# Design review: a minibinder for a tick AMP-binding enzyme domain

An alanine with an accessible backbone sits just past the end of a strand in this target, an AMP-binding enzyme C-terminal domain-containing protein from hard ticks (Ixodidae). Around it lie nonpolar side chains, the face of a helix and a loop bearing a glutamate.

Target sequence: MDNQVVPAEVEEILQQHPDVLQAAVVGIPHAEYGEAARAFVVLKEGVPLTTEAQVESKKRQLMEYMESLVSTPKQLHGGVEFVAAIPQTDTAKHNRRQLREAYLQKTDPESVLKETE

Starting binder, 93 residues: SEEDLKGLKKLSEEEKRELREVIEKLYEAIVREGVPIKMALYAEGPVLAYAARLVNILVGRMGMKQQRVMEIFAEAKTPEELREAFLEILRRQ

Structure prediction before any mutation:
Amino acid sequence: MDNQVVPAEVEEILQQHPDVLQAAVVGIPHAEYGEAARAFVVLKEGVPLTTEAQVESKKRQLMEYMESLVSTPKQLHGGVEFVAAIPQTDTAKHNRRQLREAYLQKTDPESVLKETE
Amino acid sequence: SEEDLKGLKKLSEEEKRELREVIEKLYEAIVREGVPIKMALYAEGPVLAYAARLVNILVGRMGMKQQRVMEIFAEAKTPEELREAFLEILRRQ
Repeated sequence: MDNQVVPAEVEEILQQHPDVLQAAVVGIPHAEYGEAARAFVVLKEGVPLTTEAQVESKKRQLMEYMESLVSTPKQLHGGVEFVAAIPQTDTAKHNRRQLREAYLQKTDPESVLKETE
Repeated sequence: SEEDLKGLKKLSEEEKRELREVIEKLYEAIVREGVPIKMALYAEGPVLAYAARLVNILVGRMGMKQQRVMEIFAEAKTPEELREAFLEILRRQ
């Protein structure tokens, strides 16, 4: 029974990367895995992210970093995205539900437009 | 709230100009790209770049609580409201 990736373990490894300030790992829907791990990363100040090439290069770098350090079930099959801040719960832990909801809204523009309450 | 703004580290005049520029550029980017305000912290491109820089100034340099900055994004209903909320913080510097 070793088919689960603990989000905190992956987050800790990501946060050891020299360019990463904070990371949160969330499960998202995935066609092959049902659910796959996706990382939401706040980069340290000064890391360039102004061009599409810089963004794609850094995403690839972080995914390769994880591939070099962890087994396949712990890899980021849901990808990497960069965010300005990671939301927290009332107890100062990562609010993974809010991140997941933000991701789903971004990948479904129609649901974003209908959420007007 | 006003209580969250008490005791913040003072910015230099150069840092105040930087903060104003970032606020205005973030506003312009949000409007130009049509990004929903509640998604701005999770956006891409210029909105992400200016939002990240805004958070670094407010939280990293001034010492605001990150939760308060995120609440401002969540509470604003229009890009103008978001802009005015951050300009008010700047005015209190």

Nothing here was measured: the structures were predicted, and each edit's effect was inferred from how a model rated the interface.

In the starting complex, binder Leu41 formed a backbone-to-backbone hydrogen bond with that alanine, target Ala84. Binder Tyr42 reached toward the target helix, while the binder's second and third helices covered the strand and nearby loops. Every edit below was made in the binder, and each mutant was compared with the parent sequence, meaning the best design up to that point.

## The contact loop and the third helix

The first edit, p.Ala43Asn, replaced a loop residue that only grazed target Phe82. It was predicted to be tolerated, with no real gain, and was not kept. The asparagine found no lasting partner. Binder Glu44 gained a salt bridge to target Lys59 and a hydrogen bond to the Phe82 backbone, and binder Ala49 met target Thr50, but these brought no net benefit.

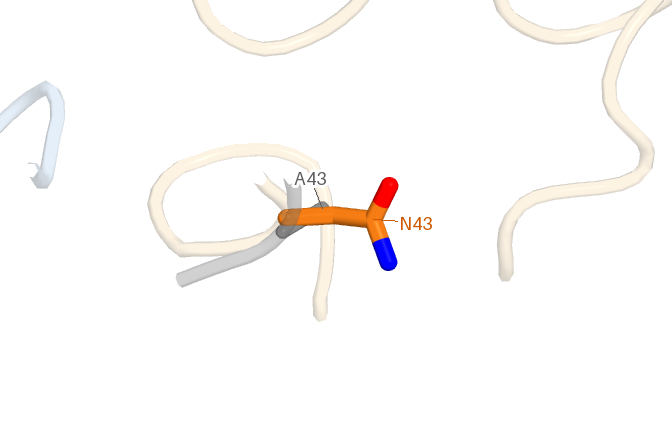
The p.Ala43Asn site, with the old side chain gray and the new one orange; target residues, blue in these close-ups, are too distant to appear here. These views use one predicted model apiece and draw its polar contacts as dashes; the discussion ignores those that don't recur across predictions.

In the third helix, p.Met70Arg altered a side chain that lay against target Ala85, Ile86 and Pro87. The modelled interface deteriorated sharply. The binder could no longer be placed with confidence, perhaps because a positive charge is unwelcome beside this loop.

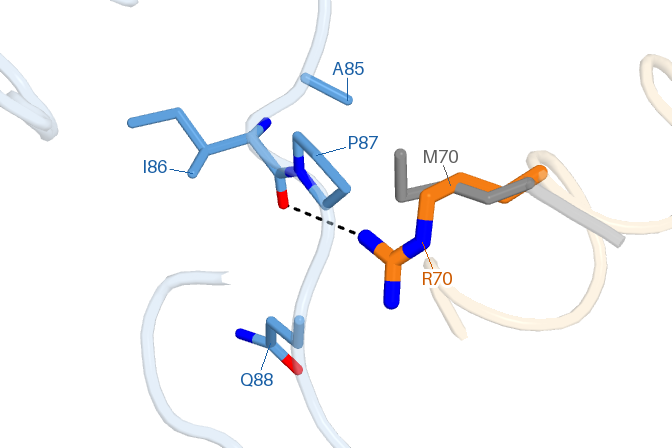
The p.Met70Arg edit beside target Ala85, Ile86, Pro87 and Gln88.

Binder Glu44, changed by p.Glu44Pro, had no consistent contact with the target in the parent sequence. The edit was computed to be highly unfavorable, leaving no reliable bound pose. Proline restricts the backbone and lacks an amide hydrogen, so it may have distorted the loop carrying binder Leu41 and Tyr42.

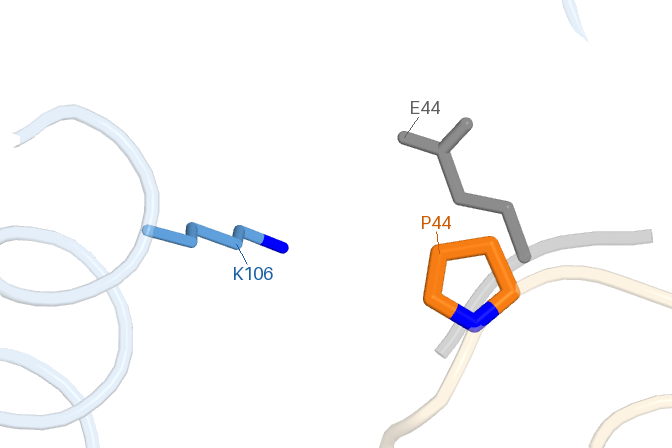
The p.Glu44Pro edit with target Lys106.

The mutant p.Leu48Tyr/p.Gln66Trp changed two helices at once. Leu48 had rested on target Phe82, Val83 and Ala84, while Gln66 had touched target Ala85 and hydrogen-bonded to the Ile86 backbone. The pair underperformed badly in silico, and its placement was uncertain. Either aromatic ring could have crowded the interface.

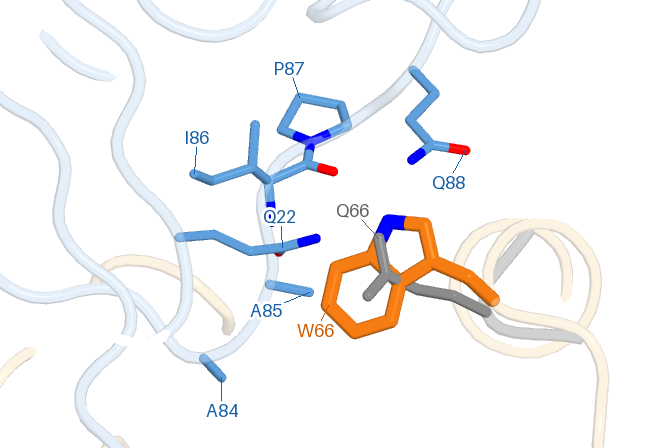
The p.Gln66Trp edit, laid onto the earlier design's pose, near target Gln22 and Ala84 to Gln88.

With p.Met70Lys, the methionine covering target Ala85 to Pro87 gave way to an amine-tipped chain. This was predicted to be severely damaging. As with arginine, no dependable pose emerged, again suggesting trouble with a long, positive side chain.

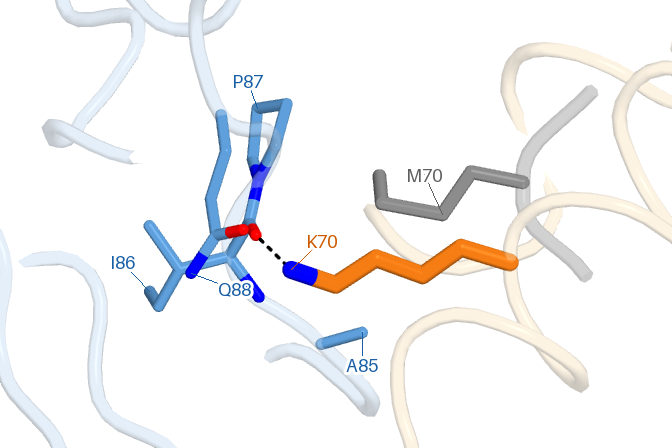
The p.Met70Lys edit facing target Ala85 to Gln88.

The edit p.Met70Asp put a short acid against the same target residues. The modelled interface held about level, and methionine was retained. Aspartate merely brushed target Gln88, and binder Gln66 lost its packing on target Ala85. Methionine's contacts therefore looked dispensable, and the lysine and arginine results more likely reflected what those residues introduced.

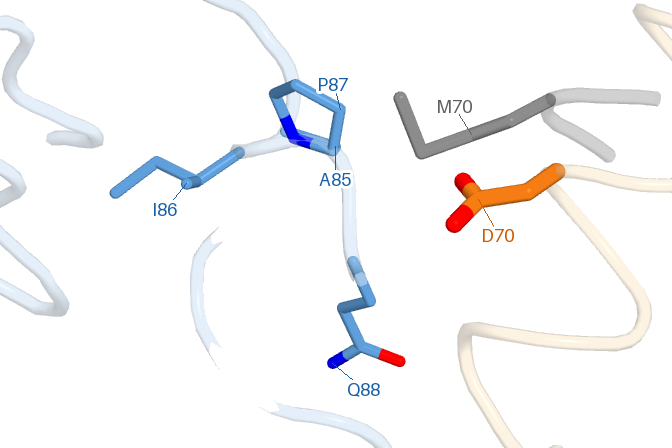
The p.Met70Asp edit alongside target Ala85 to Gln88.

## Around target Ala84 and Glu45

Next came p.Lys6Glu/p.Leu41Val. Lys6 had no stable target contact, whereas Leu41 both packed on target Ala84 and bonded to its backbone. The modelled interface improved greatly, and this mutant became the parent sequence. Glu6 also made no steady contact, Val41 kept both interactions, and binder Met70 slipped off target Ile86, so the contacts did not explain the gain. Valine favors an extended backbone and may have steadied the pairing, but neither edit was tested alone.

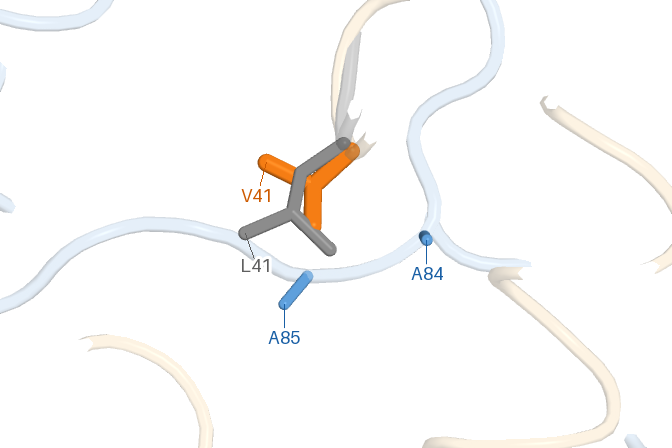
The p.Leu41Val edit against target Ala84 and Ala85.

In p.Val41Met/p.Ala51Leu, the valine paired with target Ala84 was replaced, along with an alanine that scarcely reached that residue. The combination was computed to be strongly unfavorable. Leu51 now packed on Ala84, but Met41 lost the backbone bond and only skimmed target Val83 and Ala85. Binder Tyr42 left target Val83, and binder Ala52 left Ala84. New polar contacts from binder Glu44 and Asn56 did not compensate. The added bulk, from either edit or both, probably shifted the binder.

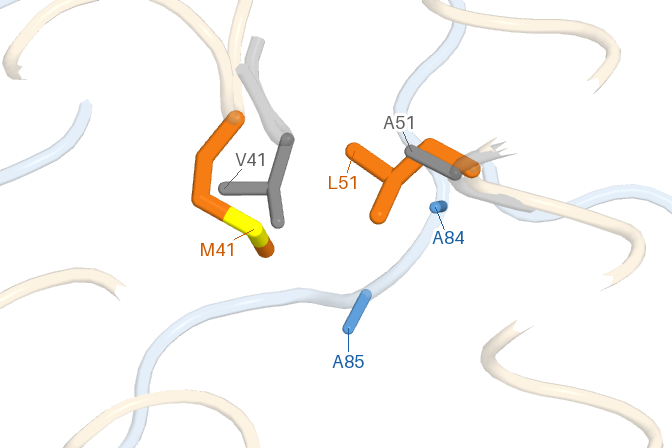
The p.Val41Met/p.Ala51Leu edits around target Ala84 and Ala85.

Further along the second helix, p.Asn56His changed a residue that leaned on target Glu45. This mutant outperformed the parent sequence in silico and took its place. Histidine preserved the Glu45 contact and added a hydrogen bond to the backbone of target Leu43. Its ring plausibly held a polar nitrogen where asparagine could not.

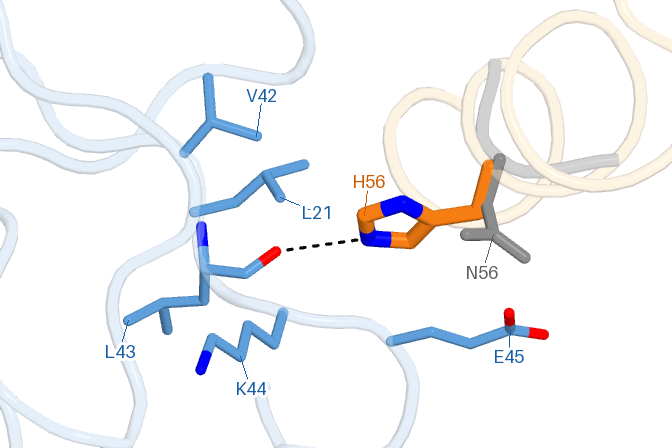
The p.Asn56His edit near target Val42, Leu43, Lys44 and Glu45.

The edit p.Leu48Ala shortened the side chain spanning target Phe82, Val83 and Ala84. It was predicted to be very damaging, and no convincing pose remained. A methyl group presumably covered too little of this nonpolar patch.

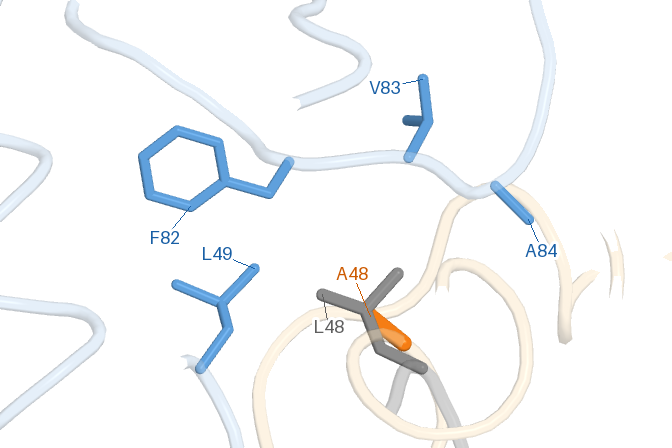
The p.Leu48Ala edit opposite target Leu49, Phe82, Val83 and Ala84.

Binder Met39 lay on Ala102 and Lys106 of the target helix before p.Met39Phe. The mutant underperformed in silico. Phenylalanine gave up both contacts and settled on target Gln105, while binder Val55 gained a contact with target Ala84. A flexible chain seemed to fit this helix face better than a rigid ring.

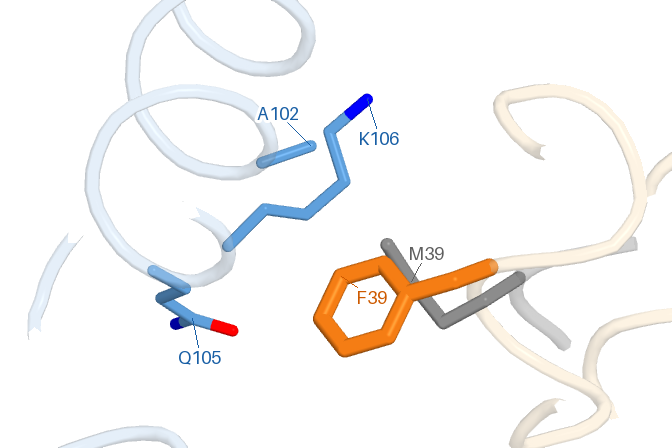
The p.Met39Phe edit beside target Ala102, Gln105 and Lys106.

In the parent sequence, binder Arg53 formed a salt bridge with target Glu45. After p.Arg53Ile, the modelled interface deteriorated markedly. Isoleucine made no persistent contact, and binder Tyr42 lost target Leu99, suggesting that the charge pair had helped hold the whole binder in position.

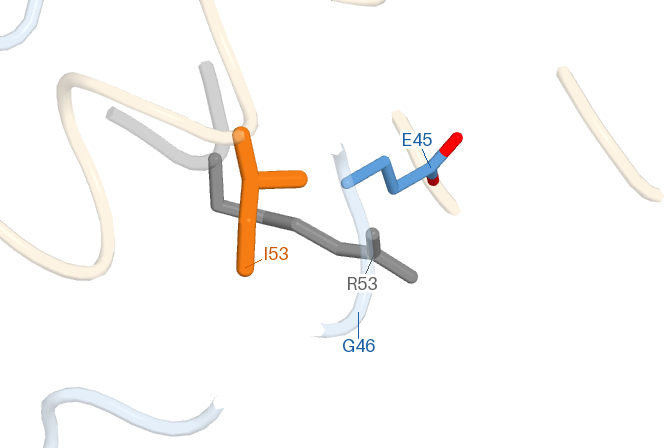
The p.Arg53Ile edit near target Glu45 and Gly46.

The edit p.Leu48Ile swapped the leucine on target Phe82 to Ala84 for its isomer. It was computed to be unfavorable by a wide margin. Isoleucine still touched Val83 and Ala84 but missed Phe82, and a salt bridge gained between binder Lys38 and target Glu115 did not offset this. Shape apparently mattered as well as hydrophobicity, since isoleucine branches closer to the backbone.

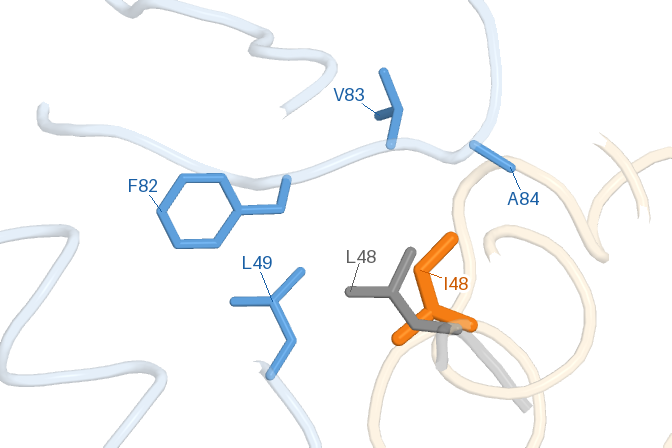
The p.Leu48Ile edit with target Leu49, Phe82, Val83 and Ala84.

## The nonpolar surface and its rim

Two separate regions changed in p.Tyr42His/p.Arg61Glu. Tyr42 had packed on target Val83, Pro87, Leu99, Ala102 and Lys106, with a backbone hydrogen bond to the last, and Arg61 had formed a salt bridge with target Glu45. The mutant fell far below the parent sequence in silico and had no trustworthy pose. A smaller, more polar ring and a reversed charge facing Glu45 were both plausible causes.

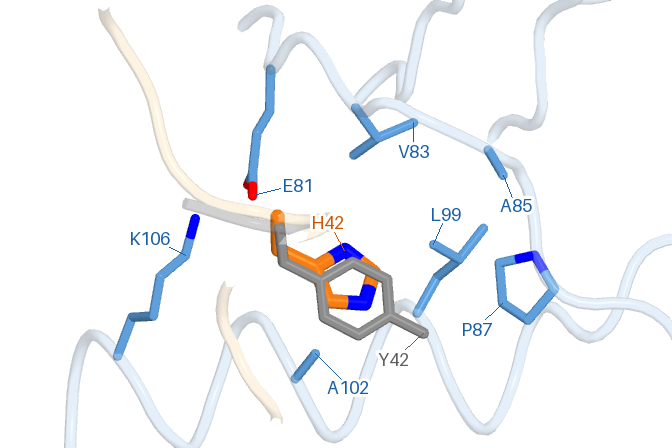
The p.Tyr42His edit among target Val83, Pro87, Leu99, Ala102 and Lys106.

With p.Gln66Leu, the amide that touched target Ala85 and bonded to the Ile86 backbone became nonpolar. The effect was computed to be about neutral, so glutamine stayed. Leucine kept the Ala85 packing without the hydrogen bond, implying that the bond contributed little or that nonpolar contact made up for it.

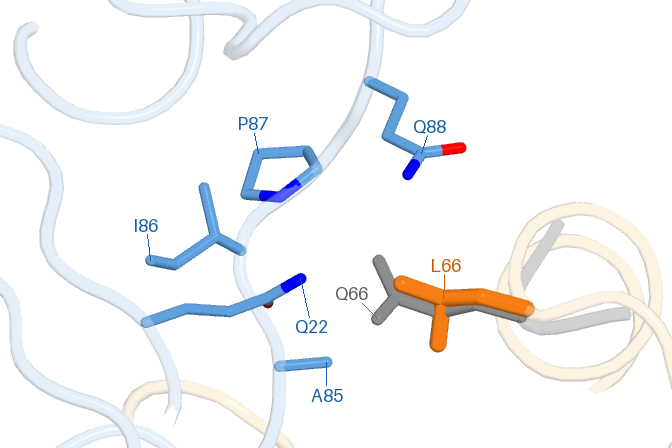
The p.Gln66Leu edit near target Gln22 and Ala85 to Gln88.

The mutant p.Leu48Tyr/p.His56Gln replaced both the leucine on target Phe82 to Ala84 and the histidine contacting target Leu43 and Glu45. It was predicted to be damaging. Tyr48 touched target Leu49, Phe82 and Val83 but not Ala84, while Gln56 stayed on Glu45 without the Leu43 bond. Either loss could have been responsible. Tyrosine did allow a bound pose here, which cast some suspicion on Trp66 in the earlier pair, although the parent sequence had since changed.

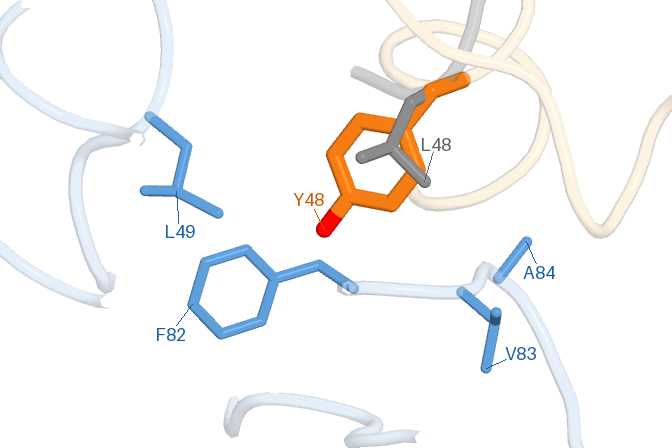
The p.Leu48Tyr edit against target Leu49, Phe82, Val83 and Ala84.

The edit p.Gln66Phe brought a ring to the position that met target Ala85 and Ile86. The modelled interface deteriorated steeply, with the binder's placement left unresolved. Because leucine had also lacked the hydrogen bond, aromatic bulk was the likelier problem.

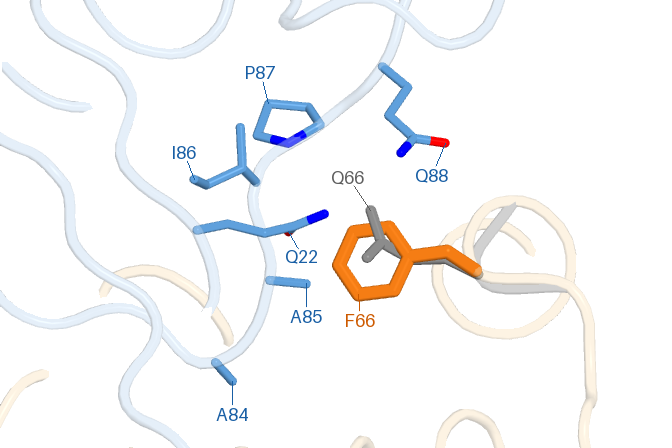
The p.Gln66Phe edit, overlaid on the earlier design's pose, near target Gln22 and Ala84 to Gln88.

In p.Tyr42Glu/p.Leu48Arg, charges replaced the tyrosine reaching from target Val83 to the helix and the leucine on target Phe82 to Ala84. This was computed to be deeply unfavorable, and no credible complex was obtained. Burying charges against nonpolar surface is costly, though the two edits' shares could not be separated.

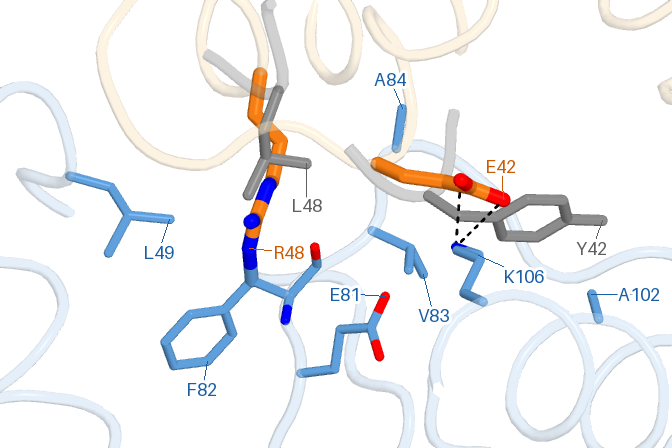
The p.Tyr42Glu/p.Leu48Arg edits with target Phe82, Val83, Ala84, Ala102 and Lys106.

The edit p.Val41Thr exchanged a methyl for a hydroxyl on the residue packed against and backbone-bonded to target Ala84. The mutant underperformed heavily in silico. Both interactions survived, and binder Tyr42 even gained a hydrogen bond to target Gln98, so the contacts offered no explanation. A partly buried hydroxyl may have been the cost.

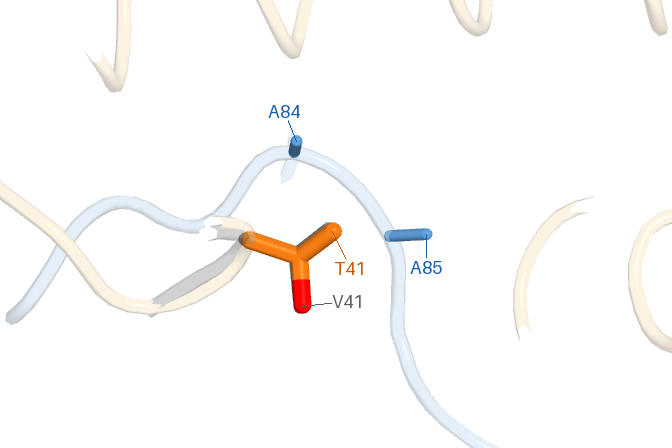
The p.Val41Thr edit next to target Ala84 and Ala85.

## What this target wants

The best design carried p.Lys6Glu/p.Leu41Val/p.Asn56His. It far outperformed the starting binder in silico, and its interface was predicted with confidence.

Final sequence: SEEDLEGLKKLSEEEKRELREVIEKLYEAIVREGVPIKMAVYAEGPVLAYAARLVHILVGRMGMKQQRVMEIFAEAKTPEELREAFLEILRRQ

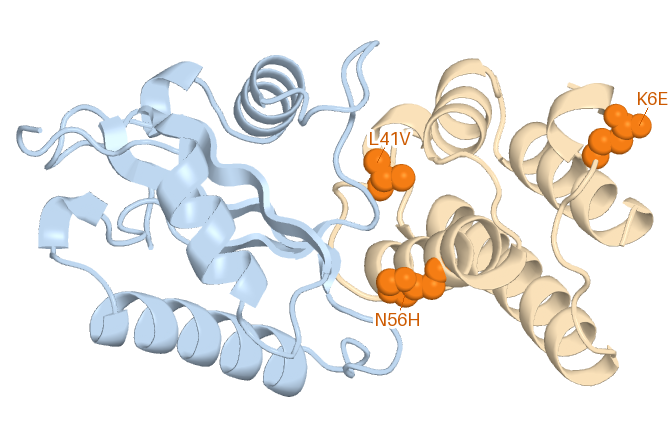
The final complex, with the target pale blue, the binder pale orange and side chains that differ from the start shown as orange spheres.

The predictions favored a closely fitted nonpolar core on target Phe82 to Ala84. At binder position 41, this meant a compact hydrophobic residue with its backbone paired to Ala84, and valine was much preferred to threonine. Position 48 needed leucine's shape, which neither alanine nor isoleucine could match. Binder Tyr42 and flexible Met39 covered the target helix, although Tyr42 was only ever changed alongside another residue.

At the rim, the predictions favored binder Arg53 and Arg61 facing target Glu45, with direct evidence only for Arg53, and His56 bonding to the target Leu43 backbone. The third helix allowed more freedom, accepting leucine at 66 and aspartate at 70. The computed results argued against aromatic rings at binder positions 39 and 66, positive side chains at 70, proline at 44, and added bulk or charge in the core.